Target endonuclease from Hymenobacter: MLAHQYYVSIVTNPAKTTVYIGVTNDIRRRIQEHFENRGNRNTFAGRYFCYNLMHYEFFEHAEGAIAREKEIKGWTRAKKDALVAAKNPQWLTLNYAEL

Starting minibinder, 94 residues: NPAKEFEKNLKKVQKKKLASYEKQDLISDYLDEFAEDLKKKGLTDPKKVAKILKKIFKKLGYEVEIKIKGYNIYIIYSSNGDPLLGSIDLEENQ

Computed backbone of the complex, before any changes:
Amino acid sequence: MLAHQYYVSIVTNPAKTTVYIGVTNDIRRRIQEHFENRGNRNTFAGRYFCYNLMHYEFFEHAEGAIAREKEIKGWTRAKKDALVAAKNPQWLTLNYAEL
Amino acid sequence: NPAKEFEKNLKKVQKKKLASYEKQDLISDYLDEFAEDLKKKGLTDPKKVAKILKKIFKKLGYEVEIKIKGYNIYIIYSSNGDPLLGSIDLEENQ
């Protein structure tokens, strides 16, 4: 298995009421998968329409990305919001096409 | 038997109709449970636990790569070429 690049992501529904934290080695495919699963009641992100990319962090190694994703998942919603707002204060959907 | 319990739970997740990242989340929860059970039994040798994990994941059809850093075990596992990520922490608070 390849250790090229890893990302921690925060995606949200259009109303920005629910967030999903994920970790992946292919952020473009992961975000596309979120979009394709929108409305799928069998998944959390699909049921709550979480597919708009709000924040990402790059890691060269899997262990750093995994540790960060676990850290963020344990945060309060307010703390997750503060992380997003620090670099994306307008909560605009980020462009992931060139990642 | 913690290993048998984890294997049973991993098999359950494989059968669910969920997106890959949702399965990753469930497997992460079961990995945490496995680590907790192992710590209660004092079975925290990272090299031995990593061998058990590799065997279980391979038995269930995953390609798997494991990295050990101290008492942390990082797992990259794949079914059909879509790798997923997991870890366990075997460090006891002493």

The target site combines helical residues, including R29, R30, E33, H34, A62, E63, I66 and K70, with strand residues Y6, Y20, V23 and T24 and nearby loops. The binder meets it with its second helix and three strands. All structures and binding effects here are computed, not measured. Mutated positions always belong to the binder, and the best design so far is called the current lead.

The first candidate changes Y to H at position 77, a second-strand residue with no persistent target contact. Binding is computed to be tighter, and the mutation is kept. H77 has no persistent contact either. Binder Y21 gains a hydrogen bond to target N37 and binder E22 stops packing against target F44, but the contacts do not clearly explain the gain.

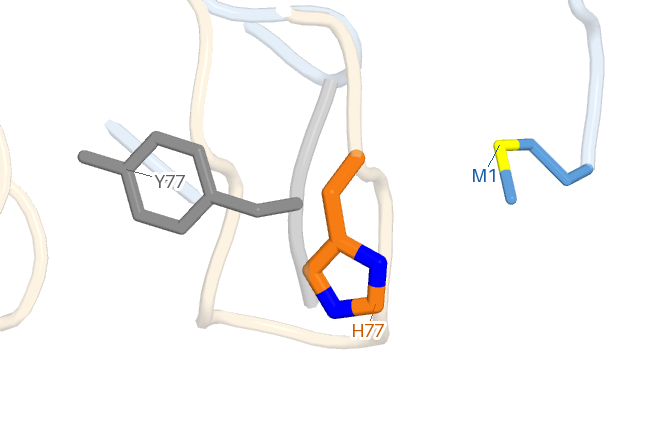
Y to H at position 77 near target M1, with the old side chain gray, the new one orange and target residues blue. The close-ups each come from a single predicted structure, whose polar contacts are dashed; some don't hold up in repeat predictions, and the text doesn't count them.

The next candidate changes Y to K at position 74 and G to A at 81. Y74, in the second strand, packs against target E63 and I66, while loop residue G81 grazes target R29. The pair is likely to be strongly detrimental to binding. No reliable pose emerges. Lysine may cover I66 less well than a ring does, although neither mutation is tested alone.

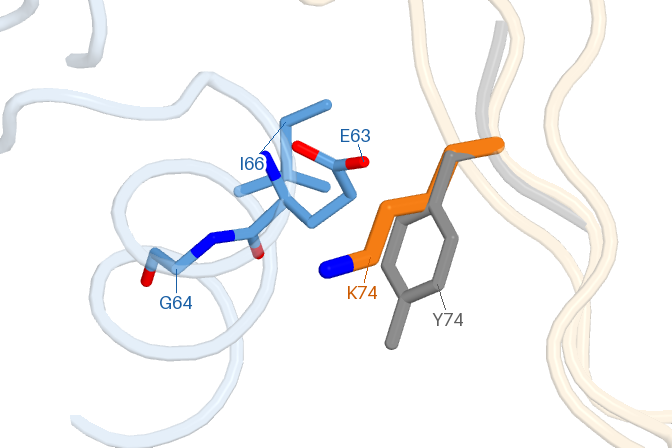
Y to K at position 74, overlaid on the lead's pose, with target E63, G64 and I66.

E to R at position 22 is combined with P to K at 83. Helical E22 hydrogen-bonds to target T43 and the F44 backbone, and third-strand P83 brushes target T24, N25 and R30. Scoring places this candidate far below the current lead in predicted binding, with no dependable pose. Both mutations add positive charge, which may be unwelcome at a site containing target R29 and R30.

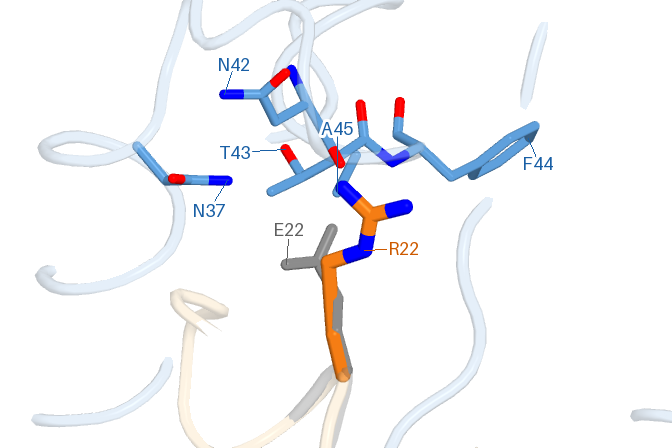
E to R at position 22, overlaid on the lead's pose, with target N37, T43 and F44.

Y to D at position 21 is paired with Y to F at 74. Helical Y21 lies against target Y20, R30, E33, H34 and A45 and hydrogen-bonds to N37; Y74 covers target E63 and I66. When both enter the current lead, predicted binding declines sharply. The pose is uncertain. Losing the broad ring at 21 is plausibly the greater disturbance, since phenylalanine preserves the ring at 74.

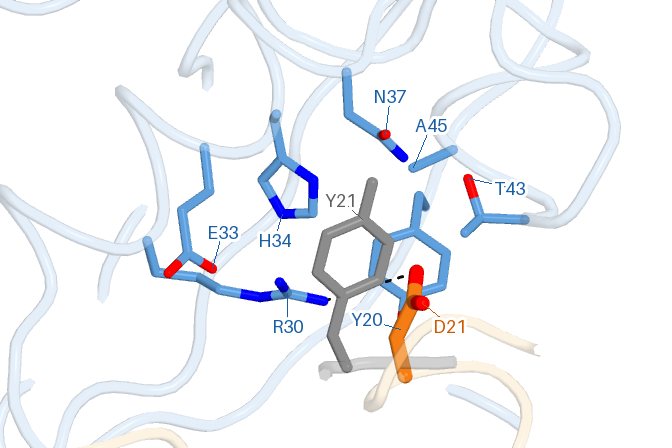
Y to D at position 21, with target Y20, R30, E33 and H34.

Another candidate carries D to E at position 25 and P to M at 83. Helical D25 hydrogen-bonds to target Y20 and forms a salt bridge with target K73, close to E69; P83 makes only glancing contacts. Computed binding is much weaker, and no convincing pose is found. Glutamate keeps the charge but reaches farther, which might upset the polar geometry, though methionine could also be responsible.

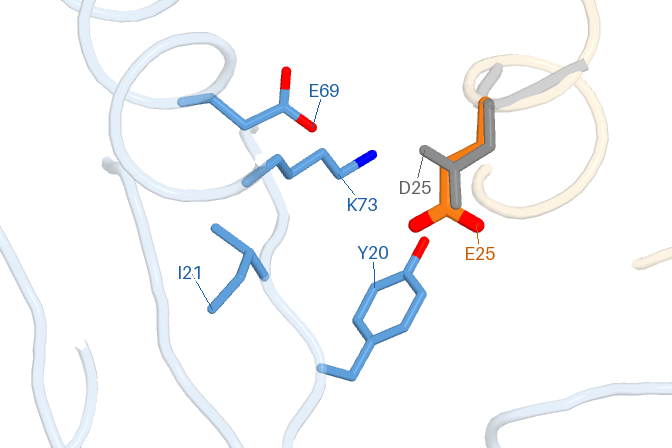
D to E at position 25, overlaid on the lead's pose, with target Y20, E69 and K73.

I to V at position 76 shortens a second-strand side chain that rests on target A62. The mutation is likely neutral for binding and is not kept. V76 instead packs against target L2, as does binder E65, so one small contact appears to replace another.

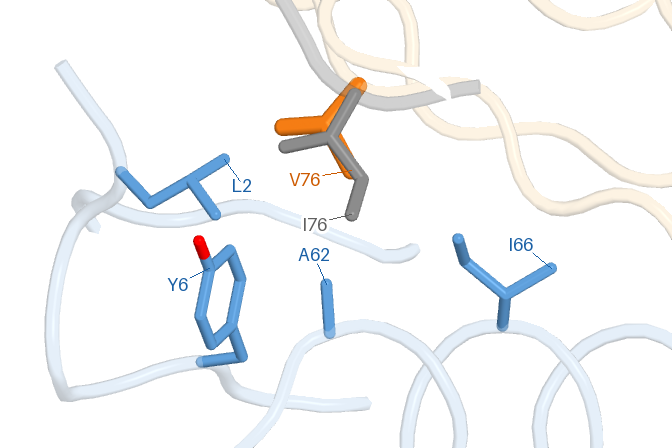
I to V at position 76, with target L2, A62 and I66.

Y to D at position 21 returns with N to T at 72. Y21 packs broadly around target R30, E33 and H34, while second-strand N72 has no lasting contact. Scoring puts predicted binding far below that of the current lead. D21 touches target R30 but lies near the like-charged E33, and T72 contacts nothing consistently. Binder S20 and E22 lose hydrogen bonds involving backbone atoms. The aspartate seems to surrender the ring's packing without gaining a salt bridge.

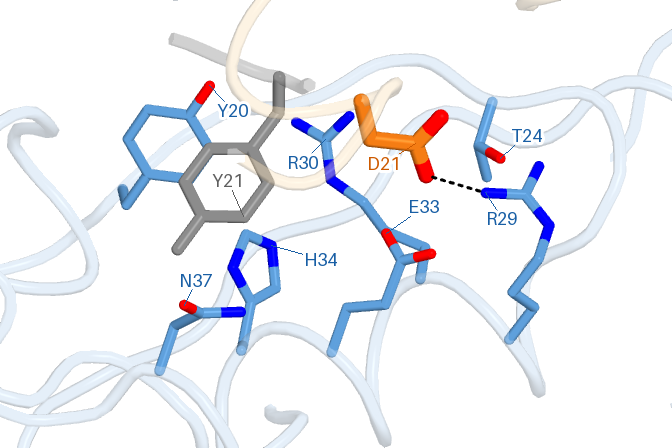
Y to D at position 21, with target R29, R30, E33 and H34.

Y to D at position 21 is next paired with A to G at 19. Y21 holds the same broad contacts, and loop residue A19 grazes target E33, N37 and T43. With these mutations, predicted binding improves greatly, and the candidate becomes the current lead. The pose shifts: D21 forms salt bridges with target R29 and R30 and hydrogen-bonds to T24, although it remains near E33. Binder E22 leaves target T43 and F44, and binder D25 now pairs with target R30. G19 itself hardly touches the target. Since D21 fares poorly in its earlier pairings, glycine's flexibility may be what lets the aspartate reach both arginines.

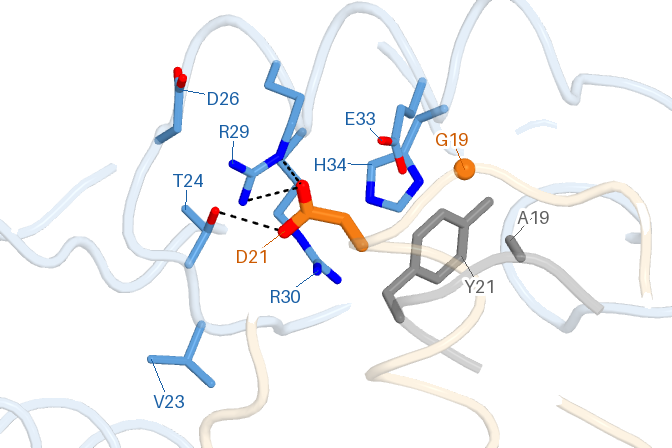
Y to D at position 21 and A to G at 19, with target T24, R29, R30 and E33.

The following candidate changes D to S at position 25, D to W at 32, K to I at 67 and L to K at 85. D25, D32 and K67 form salt bridges with target R30, K70 and E63, respectively, and third-strand L85 packs against target Y6, V23, T24, N25 and I66. Computed binding is far weaker, with no reliable pose. Removing charge pairs and putting lysine on a largely nonpolar patch could each contribute.

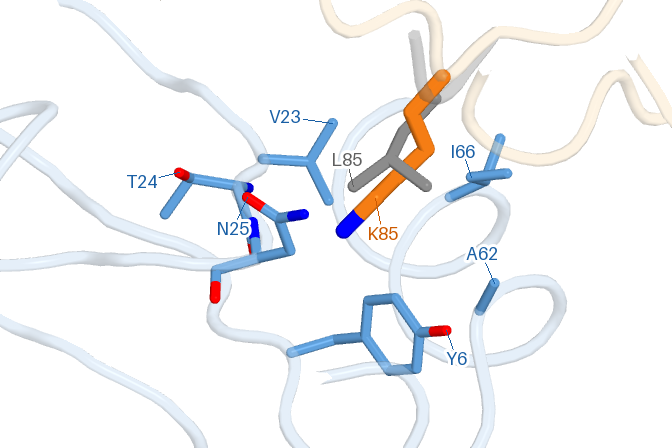
L to K at position 85, overlaid on the lead's pose, with target Y6, V23 and I66.

G to E at position 19 comes with D to E at 32, S to N at 78 and G to V at 86. D32 pairs with target K70, while G19, S78 and G86 only skim target E33, N25 and I66, respectively. The set is likely to be very detrimental to binding. In a shifted pose, E19 touches target T43 but sits near E33, and E32 loses the salt bridge. N78 gains hydrogen bonds to target Y6 and N25, and V86 adds little. The new contacts apparently fail to offset the poorer charge arrangement.

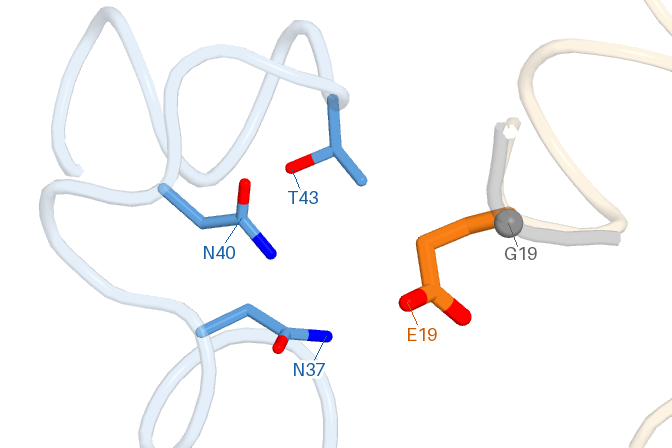
G to E at position 19, with the old binder laid onto the new pose, near target N37, N40 and T43.

S to P at position 20 is combined with Y to F at 74. S20, at the start of the second helix, hydrogen-bonds to target R29 and E33; Y74 rests on target E63 and I66. Scoring places predicted binding level with the current lead, which is retained. P20 packs against its predecessor's partners, and F74 preserves the ring contacts. Packing seems to compensate at 20, and the hydroxyl at 74 appears dispensable.

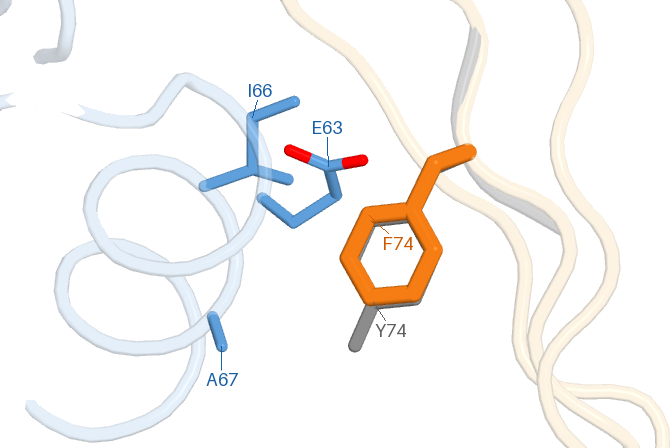
Y to F at position 74, with target E63, I66 and A67.

P to I at position 83 replaces a residue that now packs against target R29. When it is introduced, predicted binding holds steady, and the lead is unchanged. I83 contacts target N25 instead, apparently an even exchange.

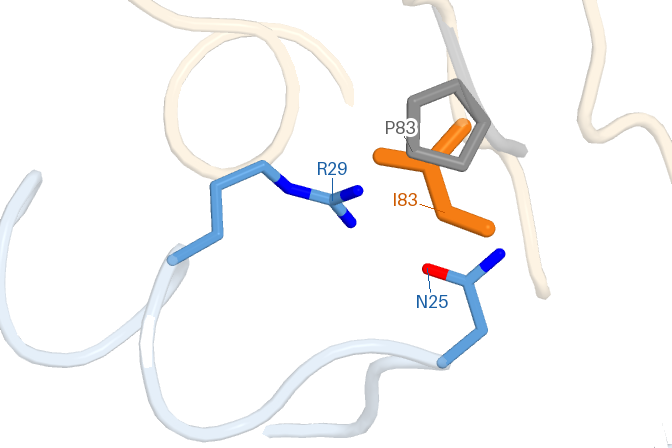
P to I at position 83, with target N25 and R29.

A further candidate changes D to S at position 21, E to D at 22, I to V at 76 and P to I at 83. D21 bridges target R29 and R30, E22 hydrogen-bonds to target H34, I76 touches target A62 and E63, and P83 touches target R29. Computed binding is much weaker, and the pose is unresolved. The mutations at 76 and 83 are each tolerated alone, so suspicion falls on the lost charge at 21 or the shorter reach at 22.

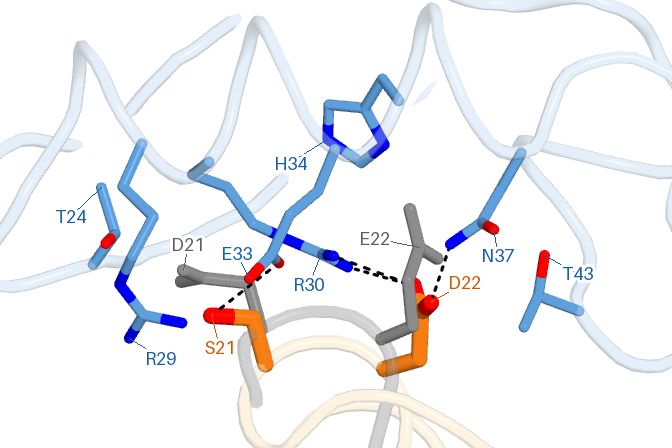
D to S at position 21 and E to D at 22, with target R29, R30, E33 and H34.

Q to Y at position 24 replaces a helical residue that hydrogen-bonds to the backbone of target V23. It is likely to be strongly detrimental to binding. Y24 finds no stable contact, and binder S20 loses its hydrogen bond to target R29. The bulky ring may fit poorly here and disturb the neighboring contacts.

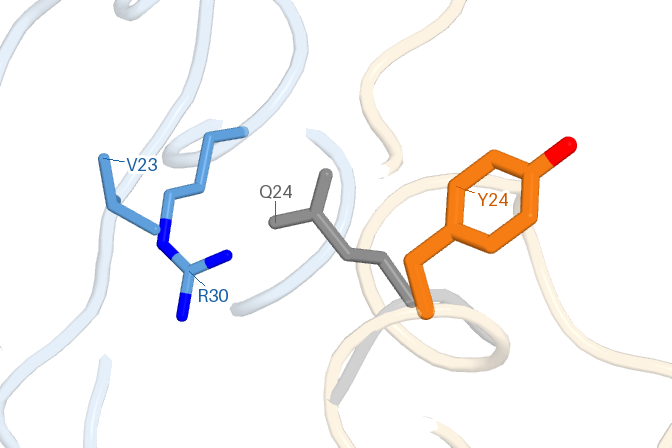
Q to Y at position 24, with target V23 and R30.

D to P at positions 21 and 25 accompanies Y to H at 74 and I to E at 75. Both aspartates pair with target R30, and D21 also with R29; Y74 packs against target E63 and I66, and I75 grazes I66. Scoring places predicted binding far below the current lead, without a credible pose. The prolines remove the acidic groups and may distort the helix, although the strand mutations could share the blame.

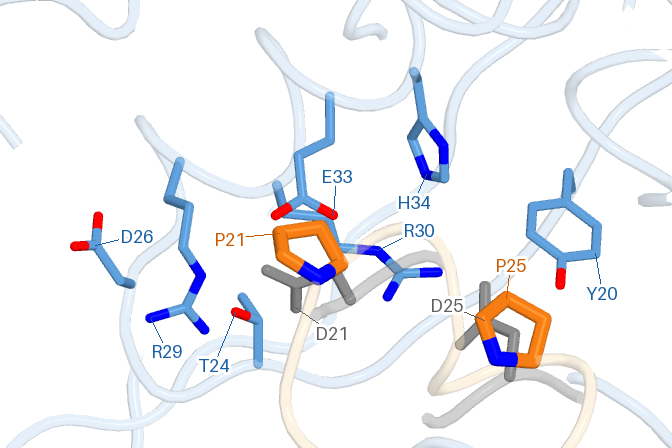
D to P at positions 21 and 25, overlaid on the lead's pose, with target Y20, R29 and R30.

K to M at position 16 joins S to P at 20, Y to F at 74 and P to I at 83. Loop residue K16 brushes target N42, S20 hydrogen-bonds to target R29 and E33, Y74 covers target E63 and I66, and P83 touches target R29. When these enter the current lead, predicted binding improves, and all are kept. M16 packs against target N42, P20 against R29 and E33, F74 against E63 and I66, and I83 against T24 and N25. Binder I76 also reaches target I66. The mutations at 20, 74 and 83 are neutral in earlier candidates, so the gain may come from methionine or from several small packing effects together.

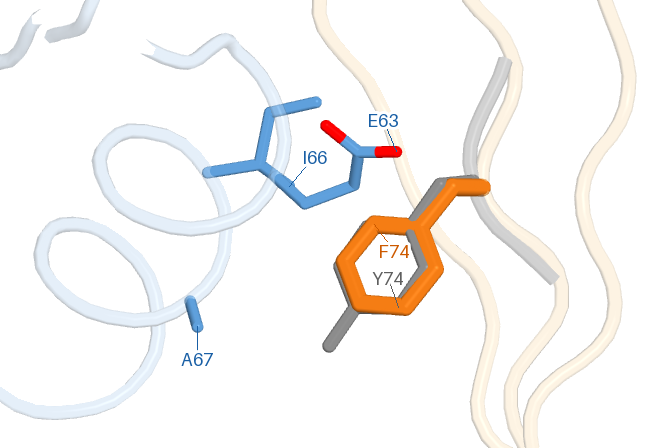
Y to F at position 74, with target E63, I66 and A67.

F to Y at position 74 is paired with I to S at 76. Both original residues pack against target E63 and I66, and I76 also against A62. Computed binding is weaker, and the pair is dropped. Y74 keeps the ring contacts and adds target A67, whereas S76 scarcely reaches A62. Since tyrosine and phenylalanine appear interchangeable earlier, lost nonpolar packing at 76 is the likelier cause.

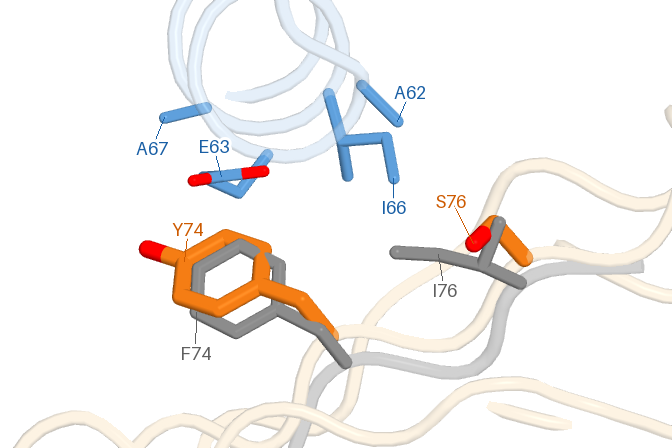
F to Y at position 74 and I to S at 76, with target A62, E63, I66 and A67.

Q to S at position 24 shortens the side chain that hydrogen-bonds to the target V23 backbone. It is likely neutral for binding and is not adopted. S24 has no persistent contact, while binder E22 gains a hydrogen bond to target N37 and binder S87 loses one to target K70. The glutamine's bond thus seems dispensable, suggesting that tyrosine's penalty arises from its bulk.

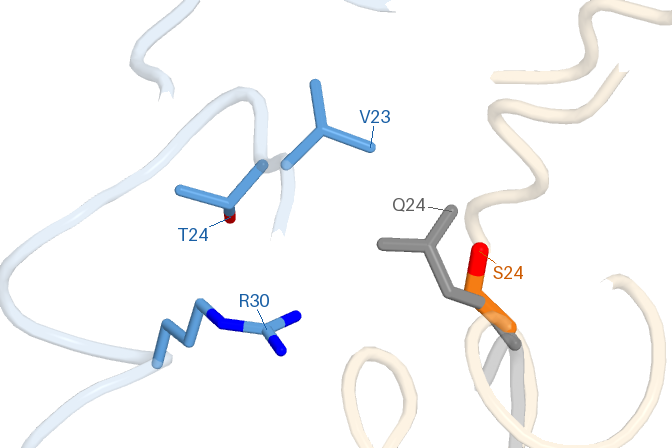
Q to S at position 24, with target V23, T24 and R30.

The best design overall has a confidently modelled interface and far better predicted binding than the start. It carries K to M at position 16, A to G at 19, S to P at 20, Y to D at 21, Y to F at 74, Y to H at 77 and P to I at 83.

Final sequence: NPAKEFEKNLKKVQKMKLGPDEKQDLISDYLDEFAEDLKKKGLTDPKKVAKILKKIFKKLGYEVEIKIKGYNIFIIHSSNGDILLGSIDLEENQ

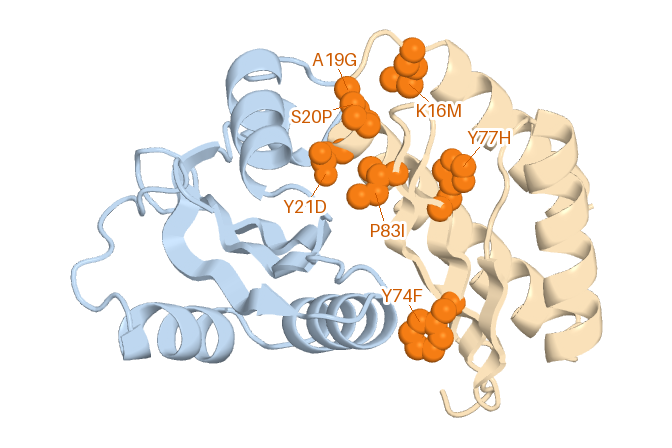
The final complex, with the target pale blue, the binder pale orange and side chains that differ from the start as orange spheres.

The predictions favor an acidic helix facing target R29 and R30, with aspartates at binder positions 21 and 25. The benefit of D21 appears only together with glycine at 19. Binder E22 hydrogen-bonds to target H34, and binder D32 and K67 pair with target K70 and E63, although none of these is tested alone.

On the strands, the predictions favor nonpolar packing around target I66, A62, V23 and Y6: phenylalanine or tyrosine at binder position 74, isoleucine or valine at 76, and leucine at 85. M16, P20 and I83 add peripheral packing as a group, and H77 helps for reasons that remain unclear. Position 24 accepts glutamine or serine, but tyrosine there is best avoided. Candidates that put lysine at 74 or 85, serine at 76, proline at 21 and 25, or positive charge at 22 and 83 also have poorer predicted binding, though always with other mutations present.